Engineer: How does a binder grip a surface where greasy side chains lie among polar groups that need hydrogen-bond partners once water is displaced? That is the problem for a nanobody against this secretion system C-terminal sorting domain-containing protein from unclassified Bacteroidota.

The target is: MSYNITFGINVITTGNENIFTEKQNISVFPNPSVTHTTINFSNPNNERFSLIIFNPIGQVVSKIDGIKNNSIRINTKDLKSGVYFFQLQNQYGIAGNGKFIRE

The starting nanobody is: QVQLVESGGGLAQAGGSLRLSCAASGRLSSDTPMAWFRQPPGKEREFVAAGLWGFDYTYYADSVKGRFTISRDNAKNTVYLQMNSLKPEDTAVYYCAAGRLFKFTDPSVYQYWGQGTQVTVSS

Predicted complex (target, then binder):
Amino acid sequence: MSYNITFGINVITTGNENIFTEKQNISVFPNPSVTHTTINFSNPNNERFSLIIFNPIGQVVSKIDGIKNNSIRINTKDLKSGVYFFQLQNQYGIAGNGKFIRE
Amino acid sequence: QVQLVESGGGLAQAGGSLRLSCAASGRLSSDTPMAWFRQPPGKEREFVAAGLWGFDYTYYADSVKGRFTISRDNAKNTVYLQMNSLKPEDTAVYYCAAGRLFKFTDPSVYQYWGQGTQVTVSS
């Protein structure tokens, strides 16, 4: 088993078989961010999500588990200026990806 | 299972160019991250370049930045490394690796590797 299952399961398996990875309509605002940003996504089935945020060299800078709503507010005050990437995951795998800029 | 096959290596003169290919067989999604590593003679495997295709993002080691370009074709089963302005210190066995989004510059986290292709740059 790979420790990558929570972070990259679709990149190892047959990603086009994963009917649970329907493309999310994800929005991020404000972007660029100064002190905060909010990630909005669909959650019609009231699933639990995890959010992983990482920097341009792939280091995880934040992980938030147990997200039940259809939005999550991110405090970006302590992040260095630059581009950040995020991945939204549920119990079936990757639900969506995105990026934001911290000014 | 996933198999990666590198090709395009060989002998080049300093200042010359080579283009490496990494063909993937098996089931990889079109958004699967891909990376190139190299192992110079007598040294450990070191990071060269990565493509995080799902984020439209590429990242390069400082030693190759501006000289090497990672890319992929429209078929999305083949990743390339265009190596320009080659130097003798670029001499190494080059490996492609797949499937890692986090800590993608760390070779110890990758599960899928090619067998490598030799690049030799003479002065």

Analyst: Every structure here, and every gain, loss or tie, is computed rather than measured. Numbering runs sequentially along each chain, without an antibody scheme. Initially, the binder's CDR2 loop sets Phe55 and Tyr57 against target Phe85, while CDR3 lays Leu101 and Phe102 on target Phe54. Each mutant is compared with the baseline, the best design so far.

Engineer: What are F55D, L101F and Q111A together likely to do to binding?

Analyst: Likely diminish it. The mutant has no reliable placement. Binder Phe55 covers target Phe54, Phe85, Asn97 and Gly98, so aspartate may bury a charge there. But position 101 also grows beside target Phe54 and Gln87, and the noncontacting binder Gln111 shrinks, so blame cannot be assigned.

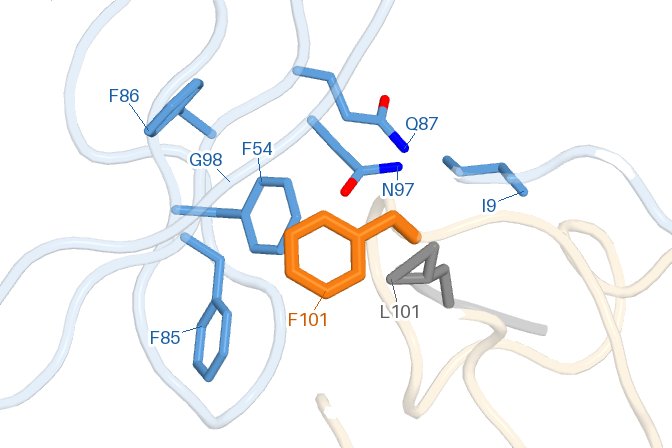
L101F near target Phe54, Phe85 and Gln87, with the old side chain gray, the new one orange and target residues blue. In every panel, a dashed line is a polar contact in that particular model; a bond that most other predictions lack is treated as absent in the text.

Engineer: Does G99Q improve affinity for the target?

Analyst: No, predicted affinity is steady, and glycine stays. Binder Gly99, in CDR3, only grazes target Val11 and Ile12. Whether glutamine reaches further is unclear, because the mutant's orientation is uncertain.

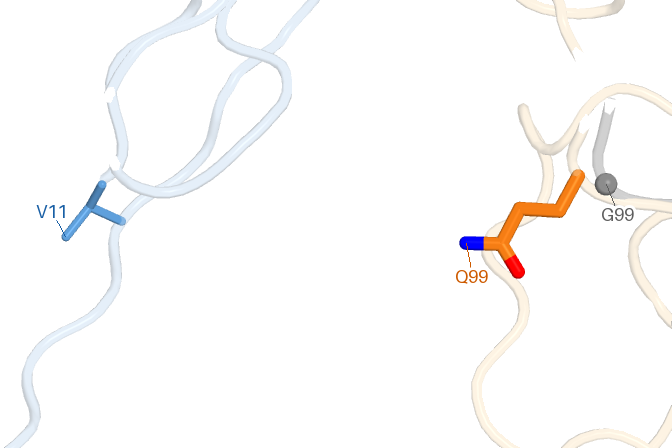
G99Q beside target Val11.

Engineer: What outcome would you anticipate from S29P, Y57W and Y112E?

Analyst: A predicted decline, with no dependable bound structure. Binder Tyr57 rests on target Pro56 and Phe85 and hydrogen-bonds to the Pro56 backbone, an arrangement tryptophan may not reproduce. Binder Tyr112 leans on target Ile12, which glutamate probably suits less, while Ser29 has no steady partner. Any of the changes could be responsible.

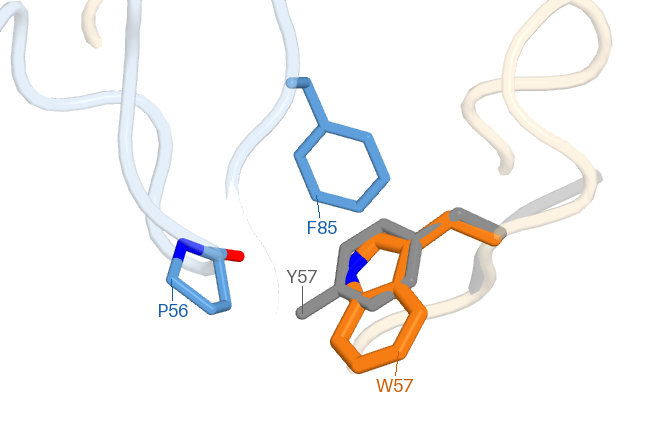
Y57W laid onto the earlier pose, with target Pro56 and Phe85.

Engineer: Does L28I enhance binding?

Analyst: No, it is predicted to reduce binding. Binder Leu28, in CDR1, has no lasting contact with the target, and the mutant cannot be placed reliably. The contacts do not explain this loss.

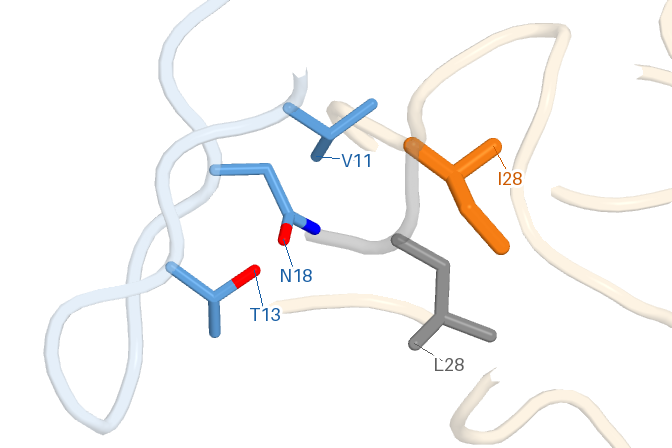
L28I with target Val11, Thr13 and Asn18.

Engineer: How does F102Y fare against the baseline?

Analyst: It fares better in the predictions and becomes the baseline. Tyrosine covers the same target Ile52, Phe54 and Val60 as phenylalanine, while the binder shifts and its Phe55 leaves target Phe54. The added hydroxyl may suit the edge of this hydrophobic patch, but no new hydrogen bond accounts for the gain.

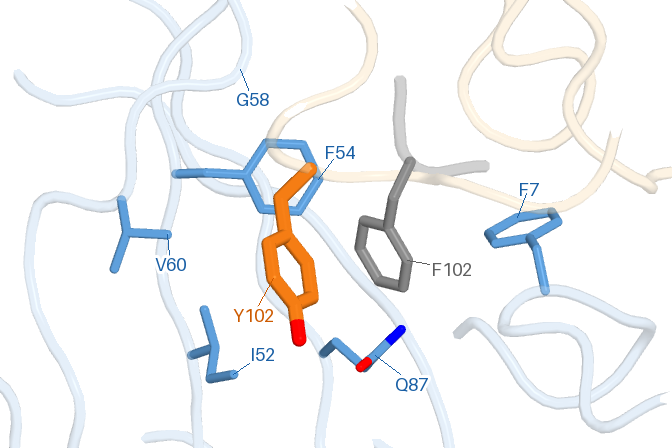
F102Y among target Ile52, Phe54, Val60 and Gln87.

Engineer: Hypothetically, would Y57L make binding worse or better?

Analyst: Far worse, as modelled, leaving no clear binding mode. Leucine remains hydrophobic but has neither a flat ring to lay on target Pro56 and Phe85 nor a hydroxyl to offer the Pro56 backbone. Greasiness alone seems insufficient here.

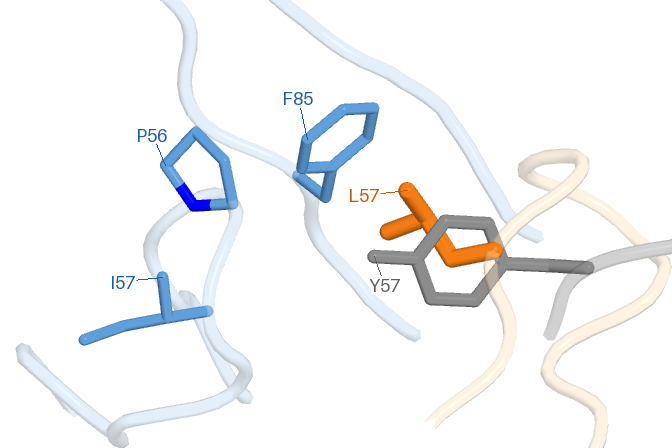
Y57L beside target Pro56, Ile57 and Phe85.

Engineer: What are G54A, Y102S and F104I likely to do to binding?

Analyst: Likely diminish it greatly, and the complex is unresolved. Serine removes the ring over target Ile52, Phe54 and Val60, and isoleucine replaces the ring on target Ile57 and Gly58. Binder Gly54 has no steady contact to lose. Lost CDR3 packing is a plausible cause, though the changes are not separated.

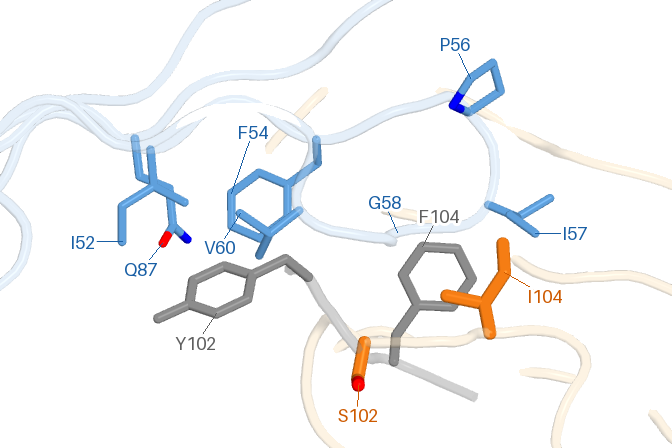
Y102S and F104I with target Ile52, Phe54, Ile57, Gly58 and Val60.

Engineer: Do S30T, D31N and F55L together improve affinity?

Analyst: Yes, predicted affinity improves, and all three are carried forward. Binder Leu55 keeps the packing on target Phe85, Asn97 and Gly98, and trades packing on target Lys99 for a backbone hydrogen bond to it. Binder position 31, by now out of contact, brushes target Phe7 and Gly8 as asparagine, while position 30 stays free. The binder resettles, bringing its Tyr102 onto target Gln87. A smaller residue at 55 may let the backbone approach the strand, but the credit belongs to the group.

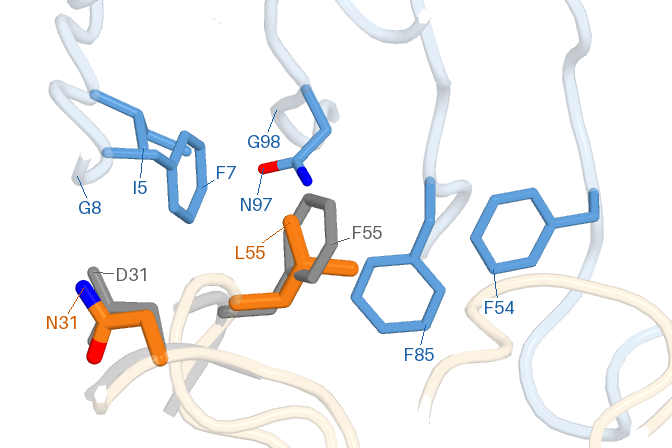
F55L and D31N, with the old binder laid onto the new pose, near target Phe7, Gly8, Phe85 and Asn97.

Engineer: What would you anticipate from L55V?

Analyst: A decline in predicted binding. Valine retains the packing on target Phe85, Asn97 and Gly98 and the backbone bond to Lys99, so the contacts alone give no explanation. The binder does move, and a shorter, beta-branched side chain may fill the space less snugly.

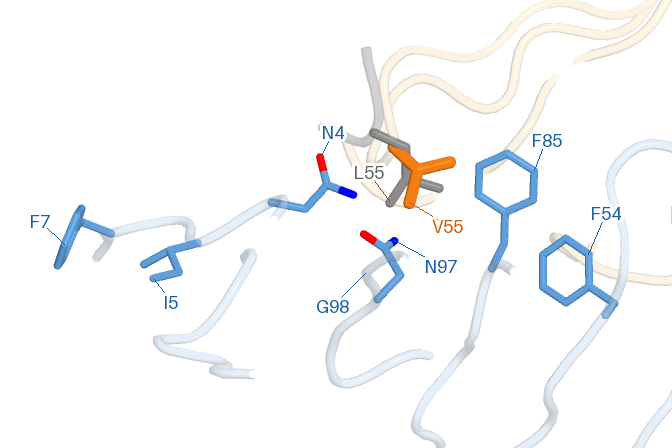
L55V against target Phe85, Asn97 and Gly98.

Engineer: Does G54Q enhance binding?

Analyst: Yes, it is predicted to enhance binding, and it joins the baseline. In CDR2, glycine only skims target Phe7 and Asn97, whereas glutamine hydrogen-bonds to target Asn97 and the Thr21 backbone. Its amide can both donate and accept, which probably helps it bridge strand and loop. As the binder shifts, its Ser29 and Asn31 settle on target Phe20, and Ser29 bonds to that residue's backbone.

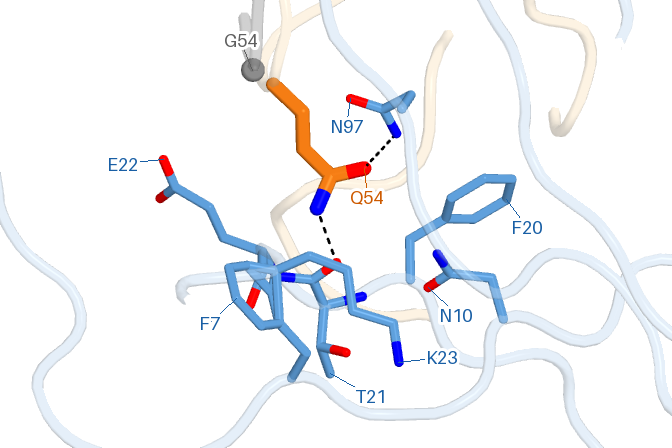
G54Q with target Phe20, Thr21 and Asn97.

Engineer: How does K103G compare with the baseline?

Analyst: It is predicted to fare worse. The backbone hydrogen bond from this CDR3 position to target Gly58 survives, but the binder moves, and its Ser29 and Pro33 lose their hold on target Phe20. Glycine's flexibility may loosen the loop, with consequences across the interface.

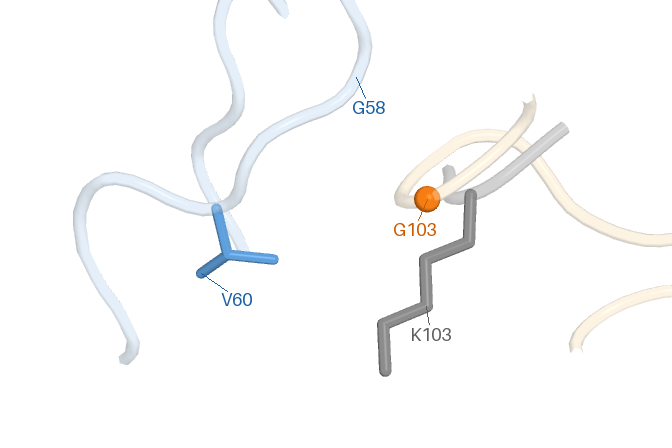
K103G beside target Gly58 and Val60.

Engineer: Would Y57T make binding worse or better?

Analyst: Far worse by prediction, with no trustworthy placement. Threonine has a hydroxyl, but is probably too short to reach the target Pro56 backbone or cover Phe85. Together with the leucine result, this suggests that the site needs tyrosine's combination of ring, reach and polar tip.

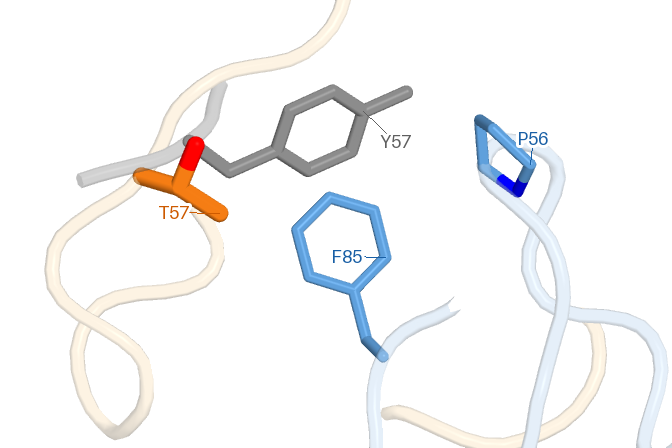
Y57T with target Pro56 and Phe85.

Engineer: What are L55E, Y57R and F104Y likely to do to binding?

Analyst: Likely diminish it sharply, and the new contacts cannot be read. Two charged side chains replace the binder residues covering target Phe85, where shedding their water could be costly. The ring on target Ile57 and Gly58 also gains a hydroxyl, whose separate effect is unknown.

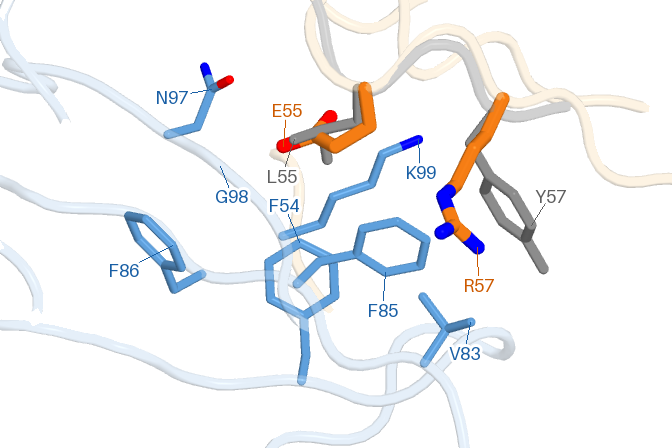
L55E and Y57R laid onto the earlier pose, near target Phe85, Asn97, Gly98 and Lys99.

Engineer: Does Y102L improve affinity?

Analyst: No, computed affinity drops steeply, and no convincing complex emerges. Binder Tyr102 spans target Ile52, Phe54, Val60 and Gln87. Both phenylalanine and tyrosine settle on this patch, so it seems to want a broad aromatic face that leucine cannot supply.

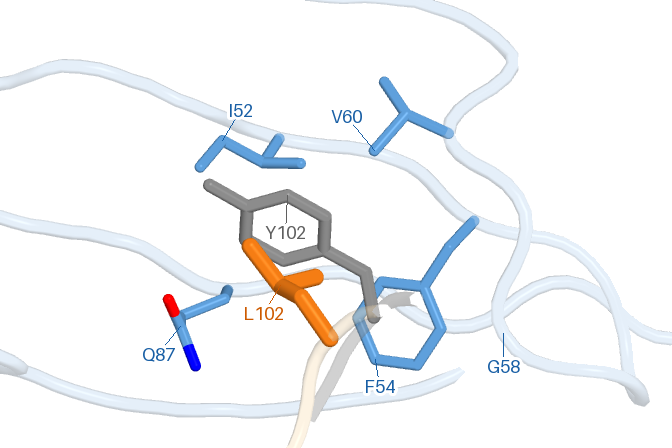
Y102L among target Ile52, Phe54, Val60 and Gln87.

Engineer: What outcome would you anticipate for L101K?

Analyst: A large predicted decline. Binder Leu101 nestles among target Phe20, Phe54, Gln87 and Asn97. The mutant's geometry is uncertain, but lysine would presumably bring a charge into that space with no acidic partner to balance it.

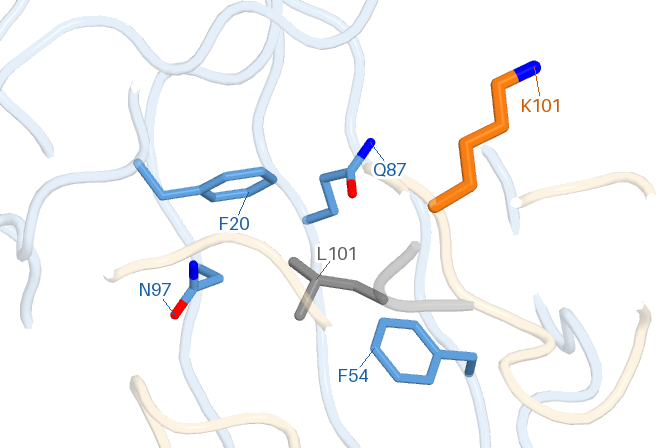
L101K laid onto the earlier pose, with target Phe20, Phe54, Gln87 and Asn97.

Engineer: Does G99N enhance binding?

Analyst: No, modelled binding is essentially unaltered, so the baseline stands. Glycine just grazes target Phe20, while asparagine rests on target Ile19, and binder Phe104 picks up target Pro56. However, the shift costs binder Ser29 its hydrogen bond to target Phe20 and binder Asn31 its packing there. The gains and losses may cancel.

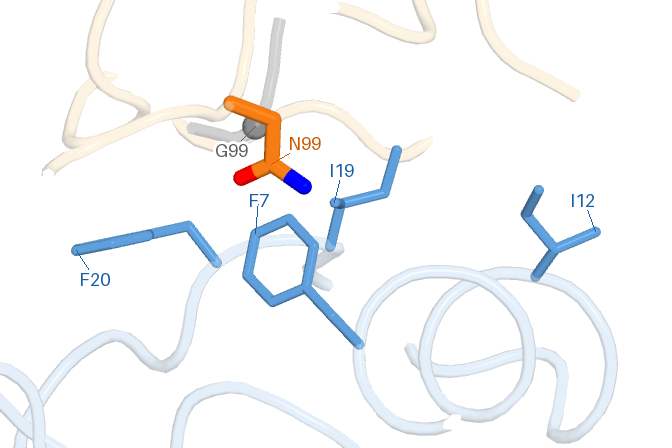
G99N near target Ile19 and Phe20.

Engineer: How does G99L fare against the baseline?

Analyst: About equally in the predictions, and it is not kept. Leucine finds no steady partner, although binder Leu101 gains contact with target Ile94 as the complex adjusts. Position 99 appears to have room for a side chain without rewarding those tried.

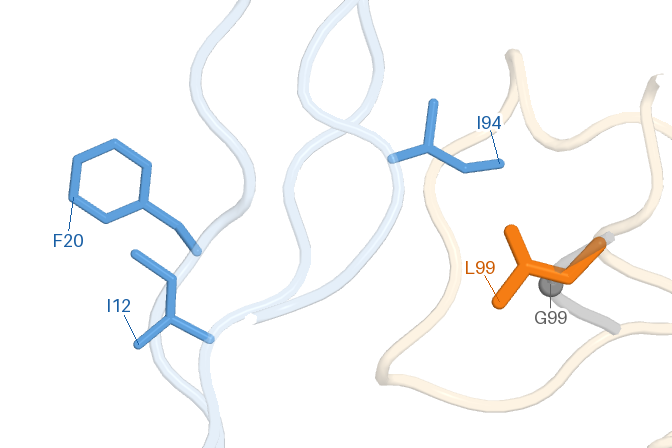
G99L with target Ile12, Phe20 and Ile94.

Engineer: Hypothetically, would N31M make binding worse or better?

Analyst: Worse, as computed. Binder Asn31 lies against target Phe20, whereas methionine makes no lasting contact. The binder shifts, and its Ser29 and Pro33 also let go of Phe20. The longer side chain may disturb the fit of CDR1 around that ring, despite being more hydrophobic.

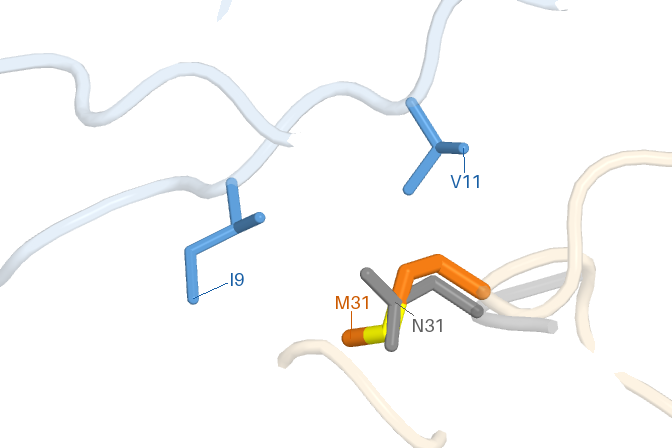
N31M, with the old binder laid onto the new pose, near target Ile9 and Val11.

Engineer: Which design is best overall?

Analyst: The one carrying S30T, D31N, G54Q, F55L and F102Y. It is predicted to bind far better than the start, with moderate confidence in the interface.

Its sequence is: QVQLVESGGGLAQAGGSLRLSCAASGRLSTNTPMAWFRQPPGKEREFVAAGLWQLDYTYYADSVKGRFTISRDNAKNTVYLQMNSLKPEDTAVYYCAAGRLYKFTDPSVYQYWGQGTQVTVSS

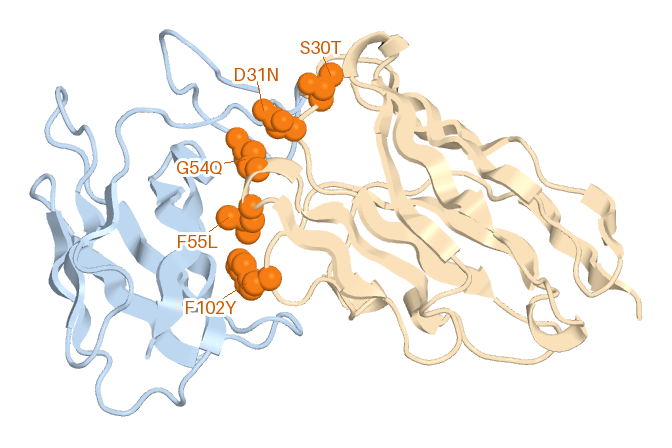
The final complex, with the target pale blue, the binder pale orange and side chains that differ from the start as orange spheres.

Engineer: What does this target want from a binder?

Analyst: The predictions favor a hydrophobic center with well-placed polar groups around it. Binder positions 57 and 102 prefer tyrosine, one against target Pro56 and Phe85, the other across target Ile52, Phe54, Val60 and Gln87. Leucine suits binder positions 55 and 101 on the target's strands, and glutamine at 54 links target Asn97 to the Thr21 backbone.

Around that center, they favor keeping binder Ser29, Asn31 and Pro33 against target Phe20, and binder Lys103 and Phe104 along the target loop at Gly58. Binder position 99 is tolerant but offers no evident gain. They argue against removing the ring at 57 or 102, putting a charge at 101 and possibly 55, shortening 55 to valine, or placing methionine at 31 or glycine at 103. Even binder Leu28, with no steady target contact, is better kept than swapped for isoleucine.